A protein surface rich in leucine, valine and isoleucine offers plenty of nonpolar area but few directional bonds. A binder must match its shape while accommodating the polar groups scattered across it. Such a surface was the site here, on a largely helical stretch of an integrase arm-type DNA-binding domain-containing protein from Vibrio.

Target sequence: MARTTKSLTDKQISNAKPQDKEYTLFDGNGLRLRVKPNGTKTWLFNYTRPHNGKRANMTFGSYPSLSLTNARKKALGAIETLQAGIDPQVKLKNQQTIEQQRLLSTLAEVTNSWLTVKSATISEKTKVNLQRALNLHLLPKLGNTPITELTAPLVINTLL

Starting minibinder: MSEVEKFKRFLEDFERAKNDKEKREEAIDEFMNEIDLSKIDEILESLKDYPATSFSTAAIVIYLILMKKGGNPKDFKDFLRFLLSKIKR

Computed backbone of the complex, before any changes:
């Protein structure tokens, strides 16, 4: 019969004792819990990479920080990603890269981009005065703030 | 019309313009020409606890504070326009 592996329970996971060598408990759908000799319990998702056919493990997190219920949700999401022909590790890395780029669009980066364009159309004296005002009144306190986090209260409370 | 009401009208006009670049620029120009810079403190006080958190509101407040600090309106009007252009559609 096709379904022979029993799902894990929270009791089984919490009672899993360290052994001399690491070992793995299986929940089904590729979800595994690796138990190391030091007692660390790590959720893994085992799958076949769609591009090369090789087996891979994807780390979801540590038990108990990531619960059994949430580990199962992650496994089902990864299966849906695989069914679309996409490697879930590659998808996750790409999402993290895009989010980092959005967070790095700081007020300083936006302001310096503007100064670069503006400097082509203004006198050197005006450029120096603009830079002085921005470096004195704006950028030291708010320059590292992502523009998506700027609000009127934040700006008022920070600069006044 | 109070300075706060002028500010609210600007936000409505700017949001209504959506992706119409020319109408956005007209809304900015109208606001800049109508705002009384001698009343910046009144505007900033009314926005201190303002619940709306749009980047447009923050960009205007940055401009007003730079004017309060002695900034040149002509030069920092361009800065405000640039900041507002970074709002995603």
């Amino acid at each position: 019969m096709a379904r022979t592996t029993k799902s894990l329970t929270d009791k089984q996971i919490s009672n899993a004792k360290p052994q001399d060598k690491e070992y793995t408990l299986f929940d089904g759908n590729g979800l595994r819990l690796r138990v190391k000799p030091n007692g660390t319990k790590t959720w893994l998702f085992n799958y076949t990479r769609p591009h090369n056919g090789k087996r891979a493990n994807m780390t979801f997190g540590s038990y108990p920080s990531l619960s059994l219920t949430n580990a199962r949700k992650k496994a089902l999401g990864a299966i849906e990603t695989l069914q679309a022909g996409i490697d879930p590790q590659v998808k996750l890395k790409n999402q993290q890269t895009i989010e980092q780029q959005r967070l790095l669009s700081t007020l300083a980066e936006v302001t310096n981009s503007w100064l670069t364009v503006k400097s082509a159309t203004i006198s050197e004296k005006t450029k120096v005065n603009l830079q002085r005002a921005l470096n004195l009144h704006l950028l030291p306190k708010l320059g590292n703030t992502p523009i998506t986090e700027l609000t009127a209260p934040l700006v008022i409370n920070t600069l006044l | 019309m109070s300075e706060v009401e002028k500010f609210k009208r600007f936000l409505e006009d700017f949001e209504r313009a959506k992706n119409d670049k020319e109408k956005r620029e007209e809304a900015i120009d109208e606001f800049m020409n109508e705002i009384d810079l001698s009343k910046i403190d009144e505007i900033l006080e009314s926005l201190k606890d303002y619940p709306a958190t749009s980047f447009s509101t923050a960009a205007i407040v940055i401009y007003l504070i730079l004017m309060k600090k002695g900034g040149n309106p002509k030069d920092f009007k361009d800065f405000l326009r640039f900041l507002l252009s970074k709002i995603k559609r």

Nothing was tested at the bench, and all structures and effects on binding were computed. Residues numbered up to 89 below belong to the binder, and those above 100 to the target.

The first mutant combined p.Val61Ala and p.Lys88Asn. Val61, on binder helix 4, lay against Ala152, Val155 and Ile156, while Lys88 had no steady partner. The mutant was expected to bind more strongly than the starting design. Ala61 kept Ala152 and Val155, and Ile65 now reached Ile156. A smaller side chain may have let the helix settle, although neither substitution was tested alone. Both entered the current lead.

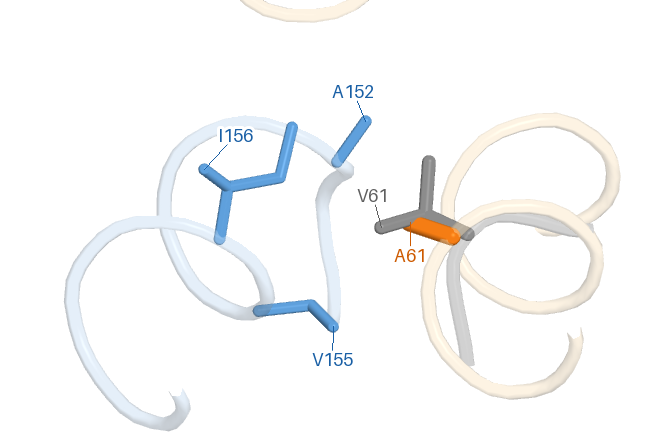
The p.Val61Ala site beside Ala152, Val155 and Ile156, with the old side chain gray, the new one orange and target residues blue. Dashes in these pictures mark polar contacts in a single prediction; some don't hold up in repeat predictions, and the text doesn't count them.

Next came p.Lys69Phe and p.Phe79Tyr. Lys69 touched His137, and Phe79, on helix 5, sat among Thr111, Trp114, Leu134 and Leu138. On this prediction, the pair would make binding no different. Phe69 added Leu160, and Tyr79 preserved the ring's packing while hydrogen bonding to Thr111. These additions brought no clear benefit, and the current lead stood.

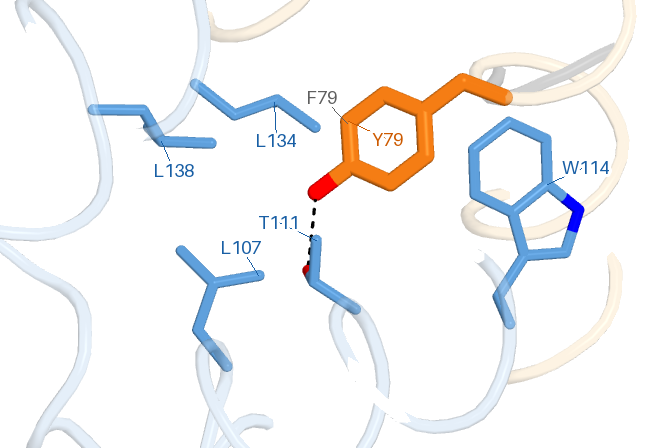
The p.Phe79Tyr site with Thr111, Trp114, Leu134 and Leu138.

In another mutant, p.Ala58Val, p.Phe79Ile and p.Phe82Ile replaced an alanine facing Leu150 and Thr151 and both phenylalanines flanking Trp114. Predicted binding strength was far lower than for the current lead. Val58 kept its partners, but Ile79 reached only Leu130 and Leu134, and Ile82 exchanged Val110 for Thr111. The branched side chains probably could not fill the space left by the rings.

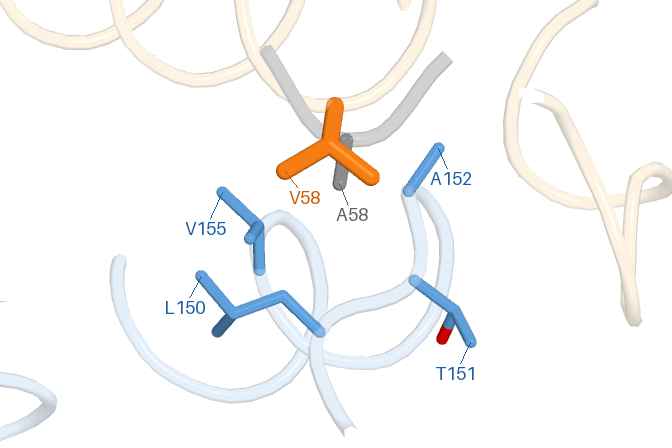
The p.Ala58Val site with Leu150, Thr151, Ala152 and Val155.

The substitutions p.Leu44Trp, p.Ala61Gly and p.Asp75Glu altered contacts with Ile156, with Ala152 and Val155, and with Thr126 and Leu130, respectively. Together they appeared to impair modelled binding. Trp44 moved to Leu160, Gly61 merely grazed Val155, and Glu75 formed a salt bridge with Lys118. Lost packing along helix 4, which glycine may also destabilize, plausibly outweighed the new charge pair.

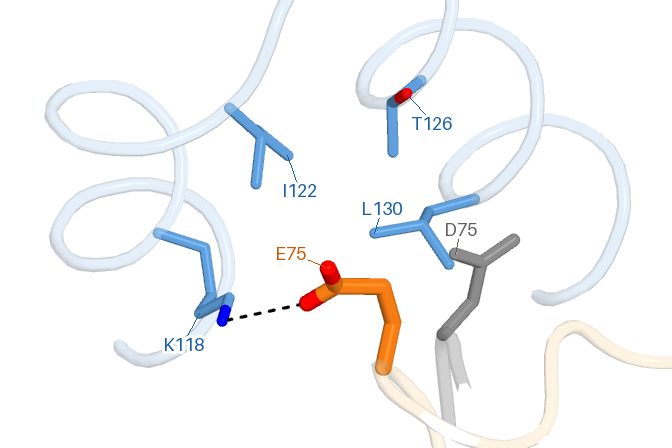
The p.Asp75Glu site with Lys118, Thr126 and Leu130.

Before p.Phe55Ile, p.Ile65Val and p.Leu83Phe, Phe55 covered Ile147 and Leu150, Ile65 spanned Val155, Ile156, Leu159 and Leu160, and Leu83 brushed Leu107. Under these substitutions, the interface was predicted to weaken. Ile55 only skimmed Ile147, and Val65 lost Val155 and Ile156. Phe83 packed broadly, but Phe79 lost Leu134 and Leu138, suggesting that the added ring disturbed its neighbour.

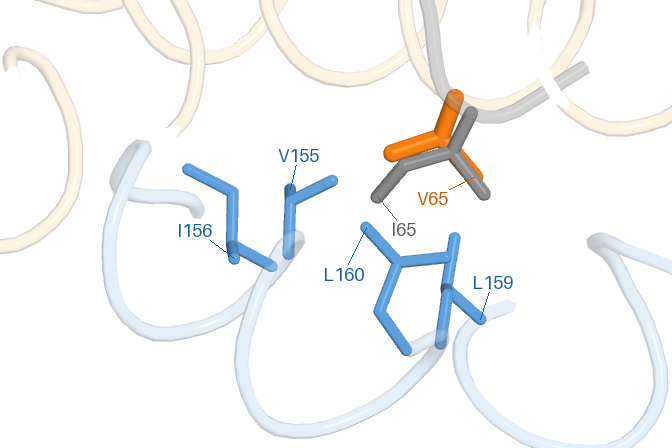
The p.Ile65Val site with Val155, Ile156, Leu159 and Leu160.

The pair p.Lys69Phe and p.Phe79Tyr, facing His137 and the pocket beside Trp114, returned with p.Phe7Val, at a helix 1 position without steady target contact. The binder bearing all three was predicted to outperform the current lead. Phe69 again reached Leu160 and Tyr79 bonded to Thr111, while Val7 found no partner. The pair alone had been neutral, so Val7 may have acted indirectly through the fold, but the contacts did not explain the gain. This mutant became the current lead.

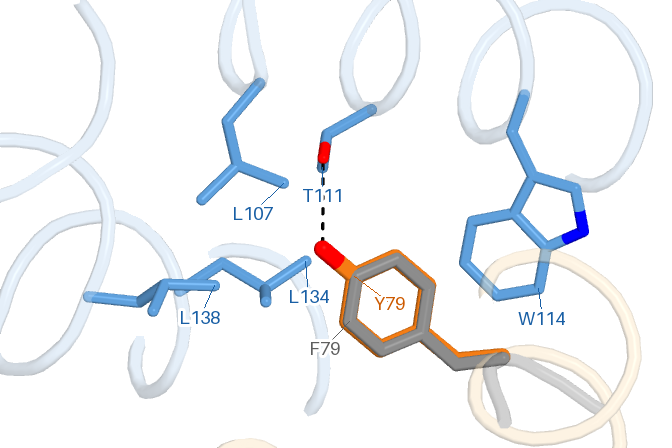
The p.Phe79Tyr site amid Leu107, Thr111, Trp114, Leu134 and Leu138.

The following mutant carried p.Phe55Trp, p.Ile65Phe and p.Phe69Asn. Phe55 now only brushed Thr148 and Leu150, Ile65 lay along the stretch from Val155 to Leu160, and Phe69 touched His137 and Leu160. Weaker binding than the current lead's was expected. Trp55 remained peripheral, and Asn69 hydrogen bonded to His137 but lost Leu160. Phe65 turned toward His137 and Leu138, keeping only Leu159 of its former partners, perhaps because a ring fitted poorly there.

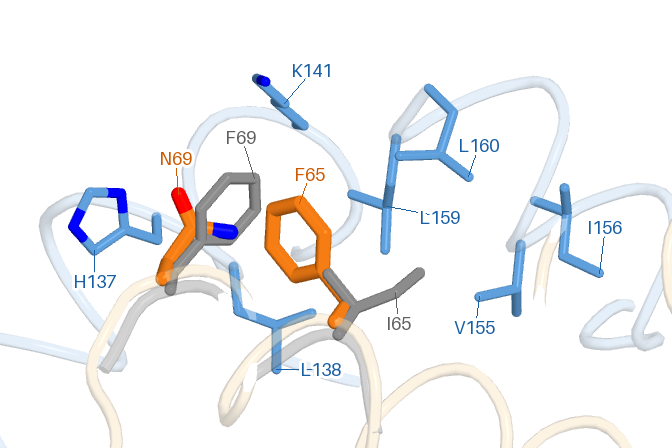
The p.Ile65Phe and p.Phe69Asn sites with His137, Leu138, Val155, Ile156, Leu159 and Leu160.

With p.Lys68Ile and p.Tyr79Ile, a lysine resting on Leu160 and the tyrosine bonded to Thr111 were both replaced. On this prediction, binding would be much weaker. Ile68 scarcely reached Leu160, and Ile79 retained only Trp114. Losing both the pocket-filling ring and its hydrogen bond was the likeliest cause.

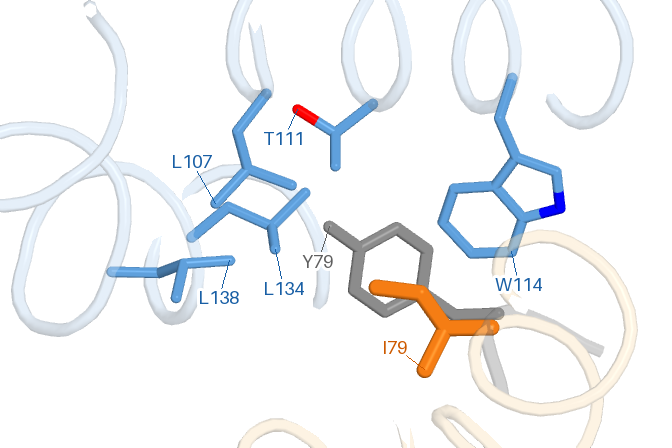
The p.Tyr79Ile site with Thr111, Trp114, Leu134 and Leu138.

Then p.Phe14Tyr changed a residue with no steady target contact, and p.Phe69Lys removed the ring against His137 and Leu160. Computed binding strength seemed level with the current lead's. Tyr14 stayed clear of the target, and Lys69 touched His137 alone. The contact from position 69 to Leu160 therefore looked dispensable. Neither substitution was kept.

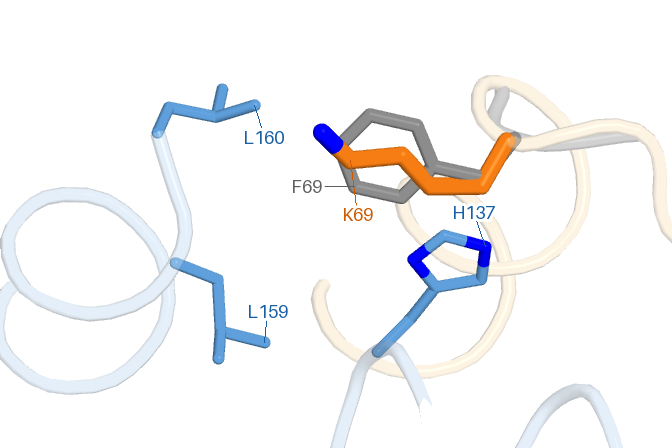
The p.Phe69Lys site with His137, Leu159 and Leu160.

The substitutions p.Ile62Glu and p.Phe69Tyr involved an isoleucine lying between Leu138 and Val155 and the same ring beside His137. They appeared to impair predicted binding. Glu62 kept the same neighbours, and Tyr69 lost Leu160. Since that loss had just been tolerated, the likelier cost was stripping water from a carboxylate to place it among nonpolar side chains.

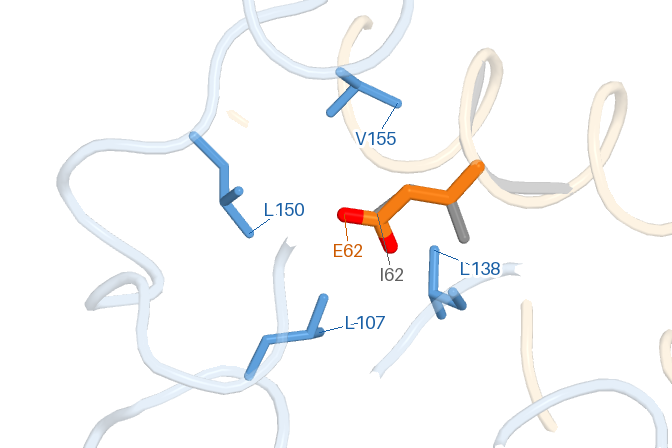
The p.Ile62Glu site with Leu107, Leu138, Leu150 and Val155.

Another mutant paired p.Thr57Val, at a residue grazing Ala152, with p.Ile65Phe, at the isoleucine spanning Val155 to Leu160. The modelled interface became weaker. Val57 packed against Ala152, but Phe65 again swung toward His137 and Leu138, and Lys68 and Phe69 both lost Leu160. The repeated shift suggested that shape mattered at position 65 as well as hydrophobicity.

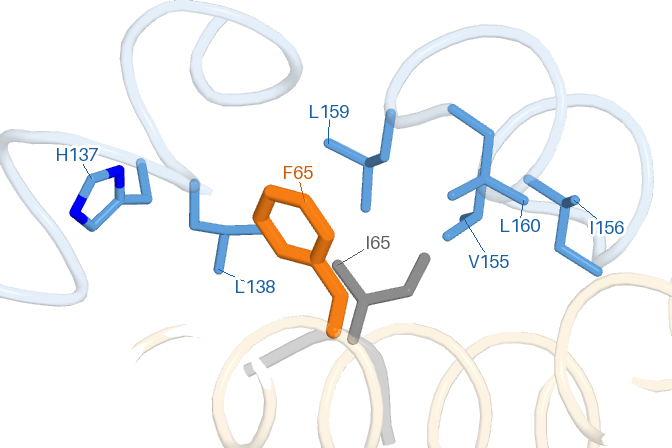
The p.Ile65Phe site with His137, Leu138, Val155, Ile156, Leu159 and Leu160.

For p.Lys48Arg and p.Leu66Ile, the original residues lay against Ile156 and against Ala133 and Leu134, respectively. This binder was predicted to perform like the current lead. Arg48 added a hydrogen bond to Asn157, while Ile66 drew back from its partners. The effects may have cancelled or both been small, and the current lead was unchanged.

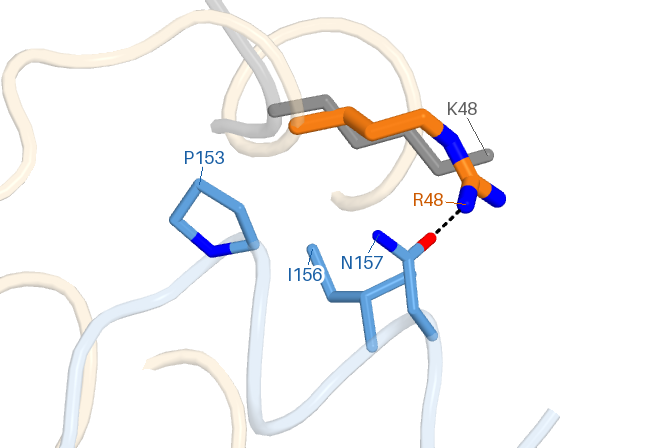
The p.Lys48Arg site with Pro153, Ile156 and Asn157.

The substitutions p.Ala58Met and p.Ala61Trp enlarged two helix 4 alanines, one against Leu150 and Thr151, the other against Ala152, Val155 and Ile156. The mutant was expected to bind more weakly than the current lead. Met58 extended to Ala152 and Val155, but Trp61 left them for Leu160, and Ile65 lost Val155 and Ile156. The bulk probably held the helices apart.

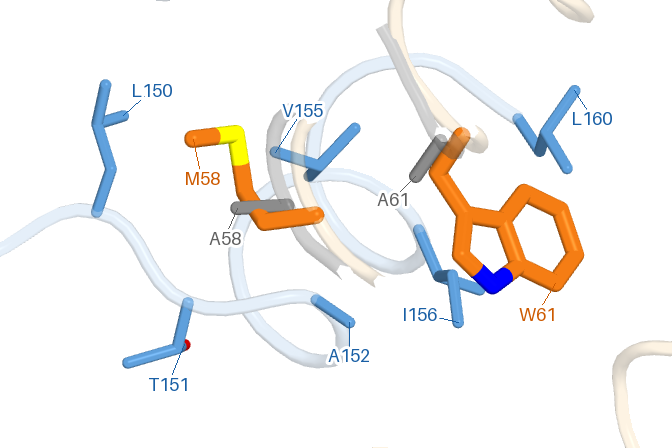
The p.Ala58Met and p.Ala61Trp sites with Leu150, Thr151, Ala152, Val155, Ile156 and Leu160.

Next, p.Asp75Leu and p.Tyr79Leu replaced hydrogen bonding residues on helix 5, Asp75 being linked to Thr126 and Asn129, and Tyr79 to Thr111. On this prediction, the pair would weaken binding. Leu75 lay against Lys118, and Leu79 touched only Trp114. Leucine could supply none of those bonds and, like isoleucine, seemed unable to span the pocket.

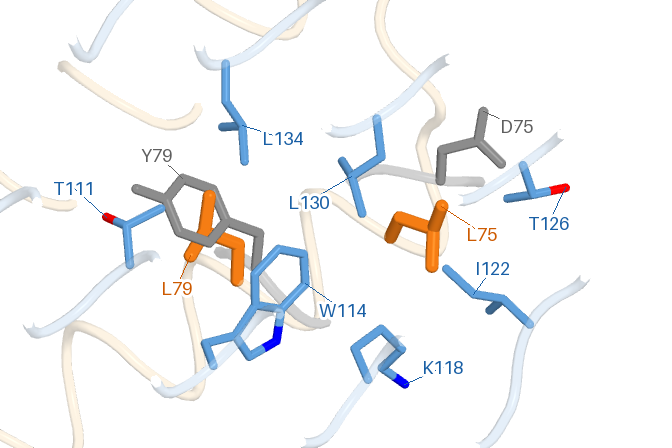
The p.Tyr79Leu and p.Asp75Leu sites with Thr111, Trp114, Lys118, Thr126, Leu130 and Leu134.

In the mutant with p.Leu47His and p.Ile62Phe, Leu47 had brushed Ala152, Pro153 and Ile156, and Ile62 had packed against Leu138 and Val155. Predicted binding strength fell far below the current lead's. His47 remained marginal, whereas Phe62 added Leu107, Leu142, Leu150 and Leu159, and Ile65 lost Ile156. The contacts gave no clear reason for so large a drop, though crowding by the ring was possible.

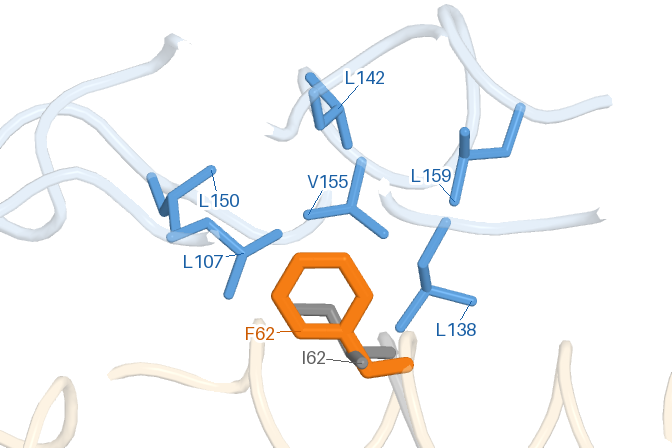
The p.Ile62Phe site with Leu107, Leu138, Leu142, Leu150, Val155 and Leu159.

The combination p.Phe69Gln, p.Tyr79Val and p.Leu83Met changed the ring beside His137, the tyrosine in the pocket and a leucine grazing Leu107. It appeared to impair modelled binding severely. Gln69 hydrogen bonded to His137 and Met83 stayed peripheral, but Val79 held only Trp114. Once more, an underfilled pocket was the probable cause.

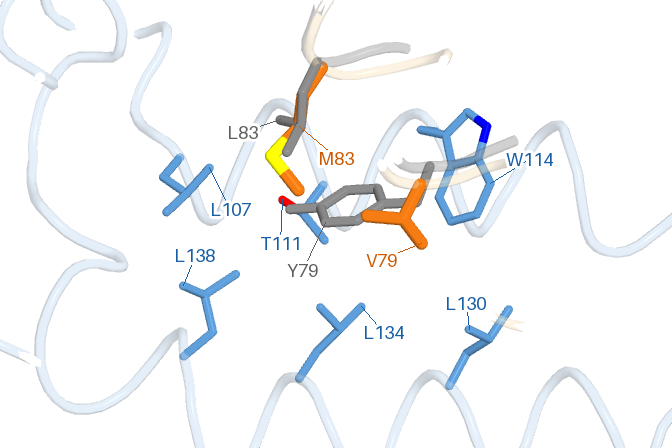
The p.Tyr79Val and p.Leu83Met sites with Leu107, Thr111, Trp114, Leu134 and Leu138.

The substitutions p.Phe55His, p.Phe76Tyr and p.Phe82Trp exchanged rings for other rings. Phe55 skimmed Thr148 and Leu150, Phe76 covered Leu130, Ala133 and Leu134, and Phe82 lay on Val110 and Trp114. The predicted interface became neither stronger nor weaker. His55 and Trp82 hydrogen bonded to the backbones of Leu150 and Val110, respectively, while Tyr76 lost Ala133 and Asp75 lost its bond to Asn129. Gains may have balanced losses, and the mutant was not adopted.

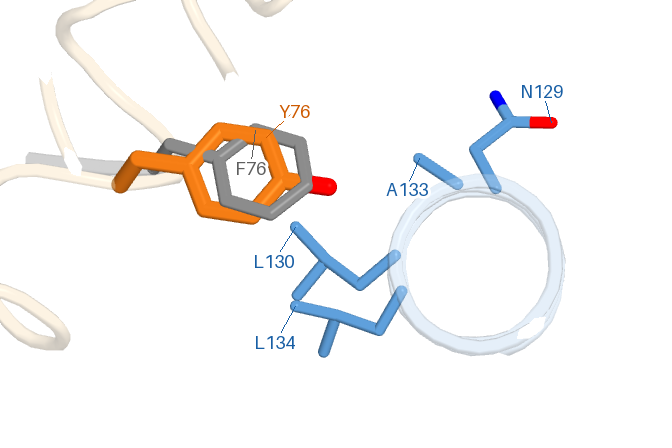
The p.Phe76Tyr site with Asn129, Leu130, Ala133 and Leu134.

Another mutant joined p.Lys48Arg, beside Ile156, with p.Ala58Val, beside Leu150 and Thr151. It was predicted to perform like the current lead, which stood. Arg48 again bonded to Asn157, and Val58 kept alanine's partners. This tolerance suggested that the earlier steep decline involving Val58 had come from replacing the rings at positions 79 and 82.

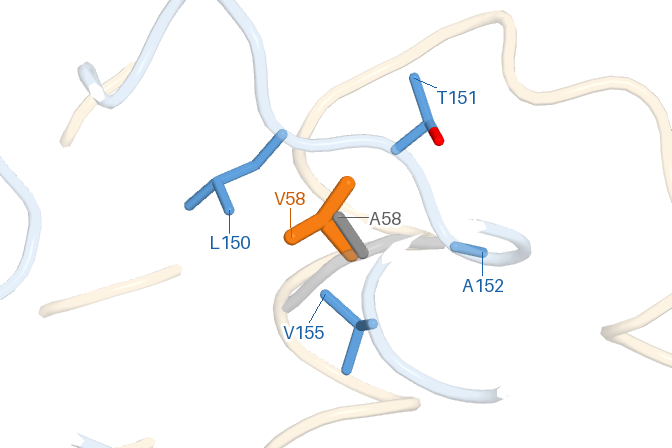
The p.Ala58Val site beside Leu150, Thr151, Ala152 and Val155.

The best design overall thus carried p.Phe7Val, p.Val61Ala, p.Lys69Phe, p.Phe79Tyr and p.Lys88Asn. Its interface was modelled with confidence, and it was predicted to bind better than the starting design.

Final sequence: MSEVEKVKRFLEDFERAKNDKEKREEAIDEFMNEIDLSKIDEILESLKDYPATSFSTAAIAIYLILMKFGGNPKDFKDYLRFLLSKINR

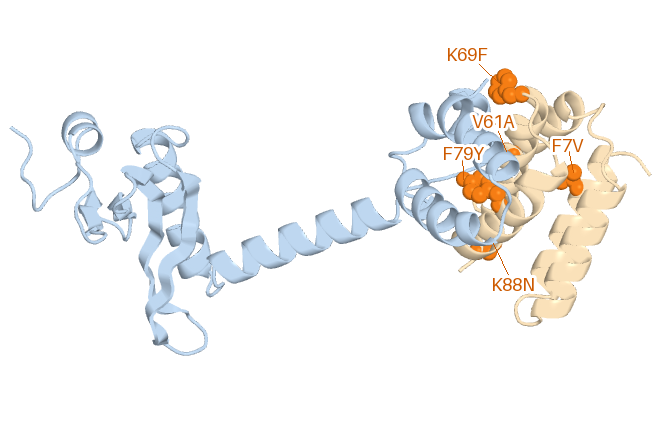
The whole final complex, with the target pale blue, the binder pale orange and side chains differing from the start as orange spheres.

The predictions favored an interface carried by helices 4 and 5, although combined substitutions made each position's role an inference. On helix 5, they favored tyrosine or phenylalanine at 79 to fill the pocket formed by Thr111, Trp114, Leu134 and Leu138. Aromatic residues at 76 and 82 flanked it, with Asp75 near Thr126 and Asn129, and Asp78 paired with Lys118. On helix 4, they favored alanine or valine at 58, alanine at 61, and isoleucine at 62 and 65 against the nonpolar surface of Leu138 and Val155 to Leu160. Positions 48, 55 and 69 seemed more permissive. The changes to avoid were aliphatic residues at 79, glycine or tryptophan at 61, a charge or ring at 62, and a shorter or aromatic side chain at 65. Extra contacts and hydrogen bonds did not by themselves improve predicted binding, which appeared to depend more on preserving the close nonpolar fit.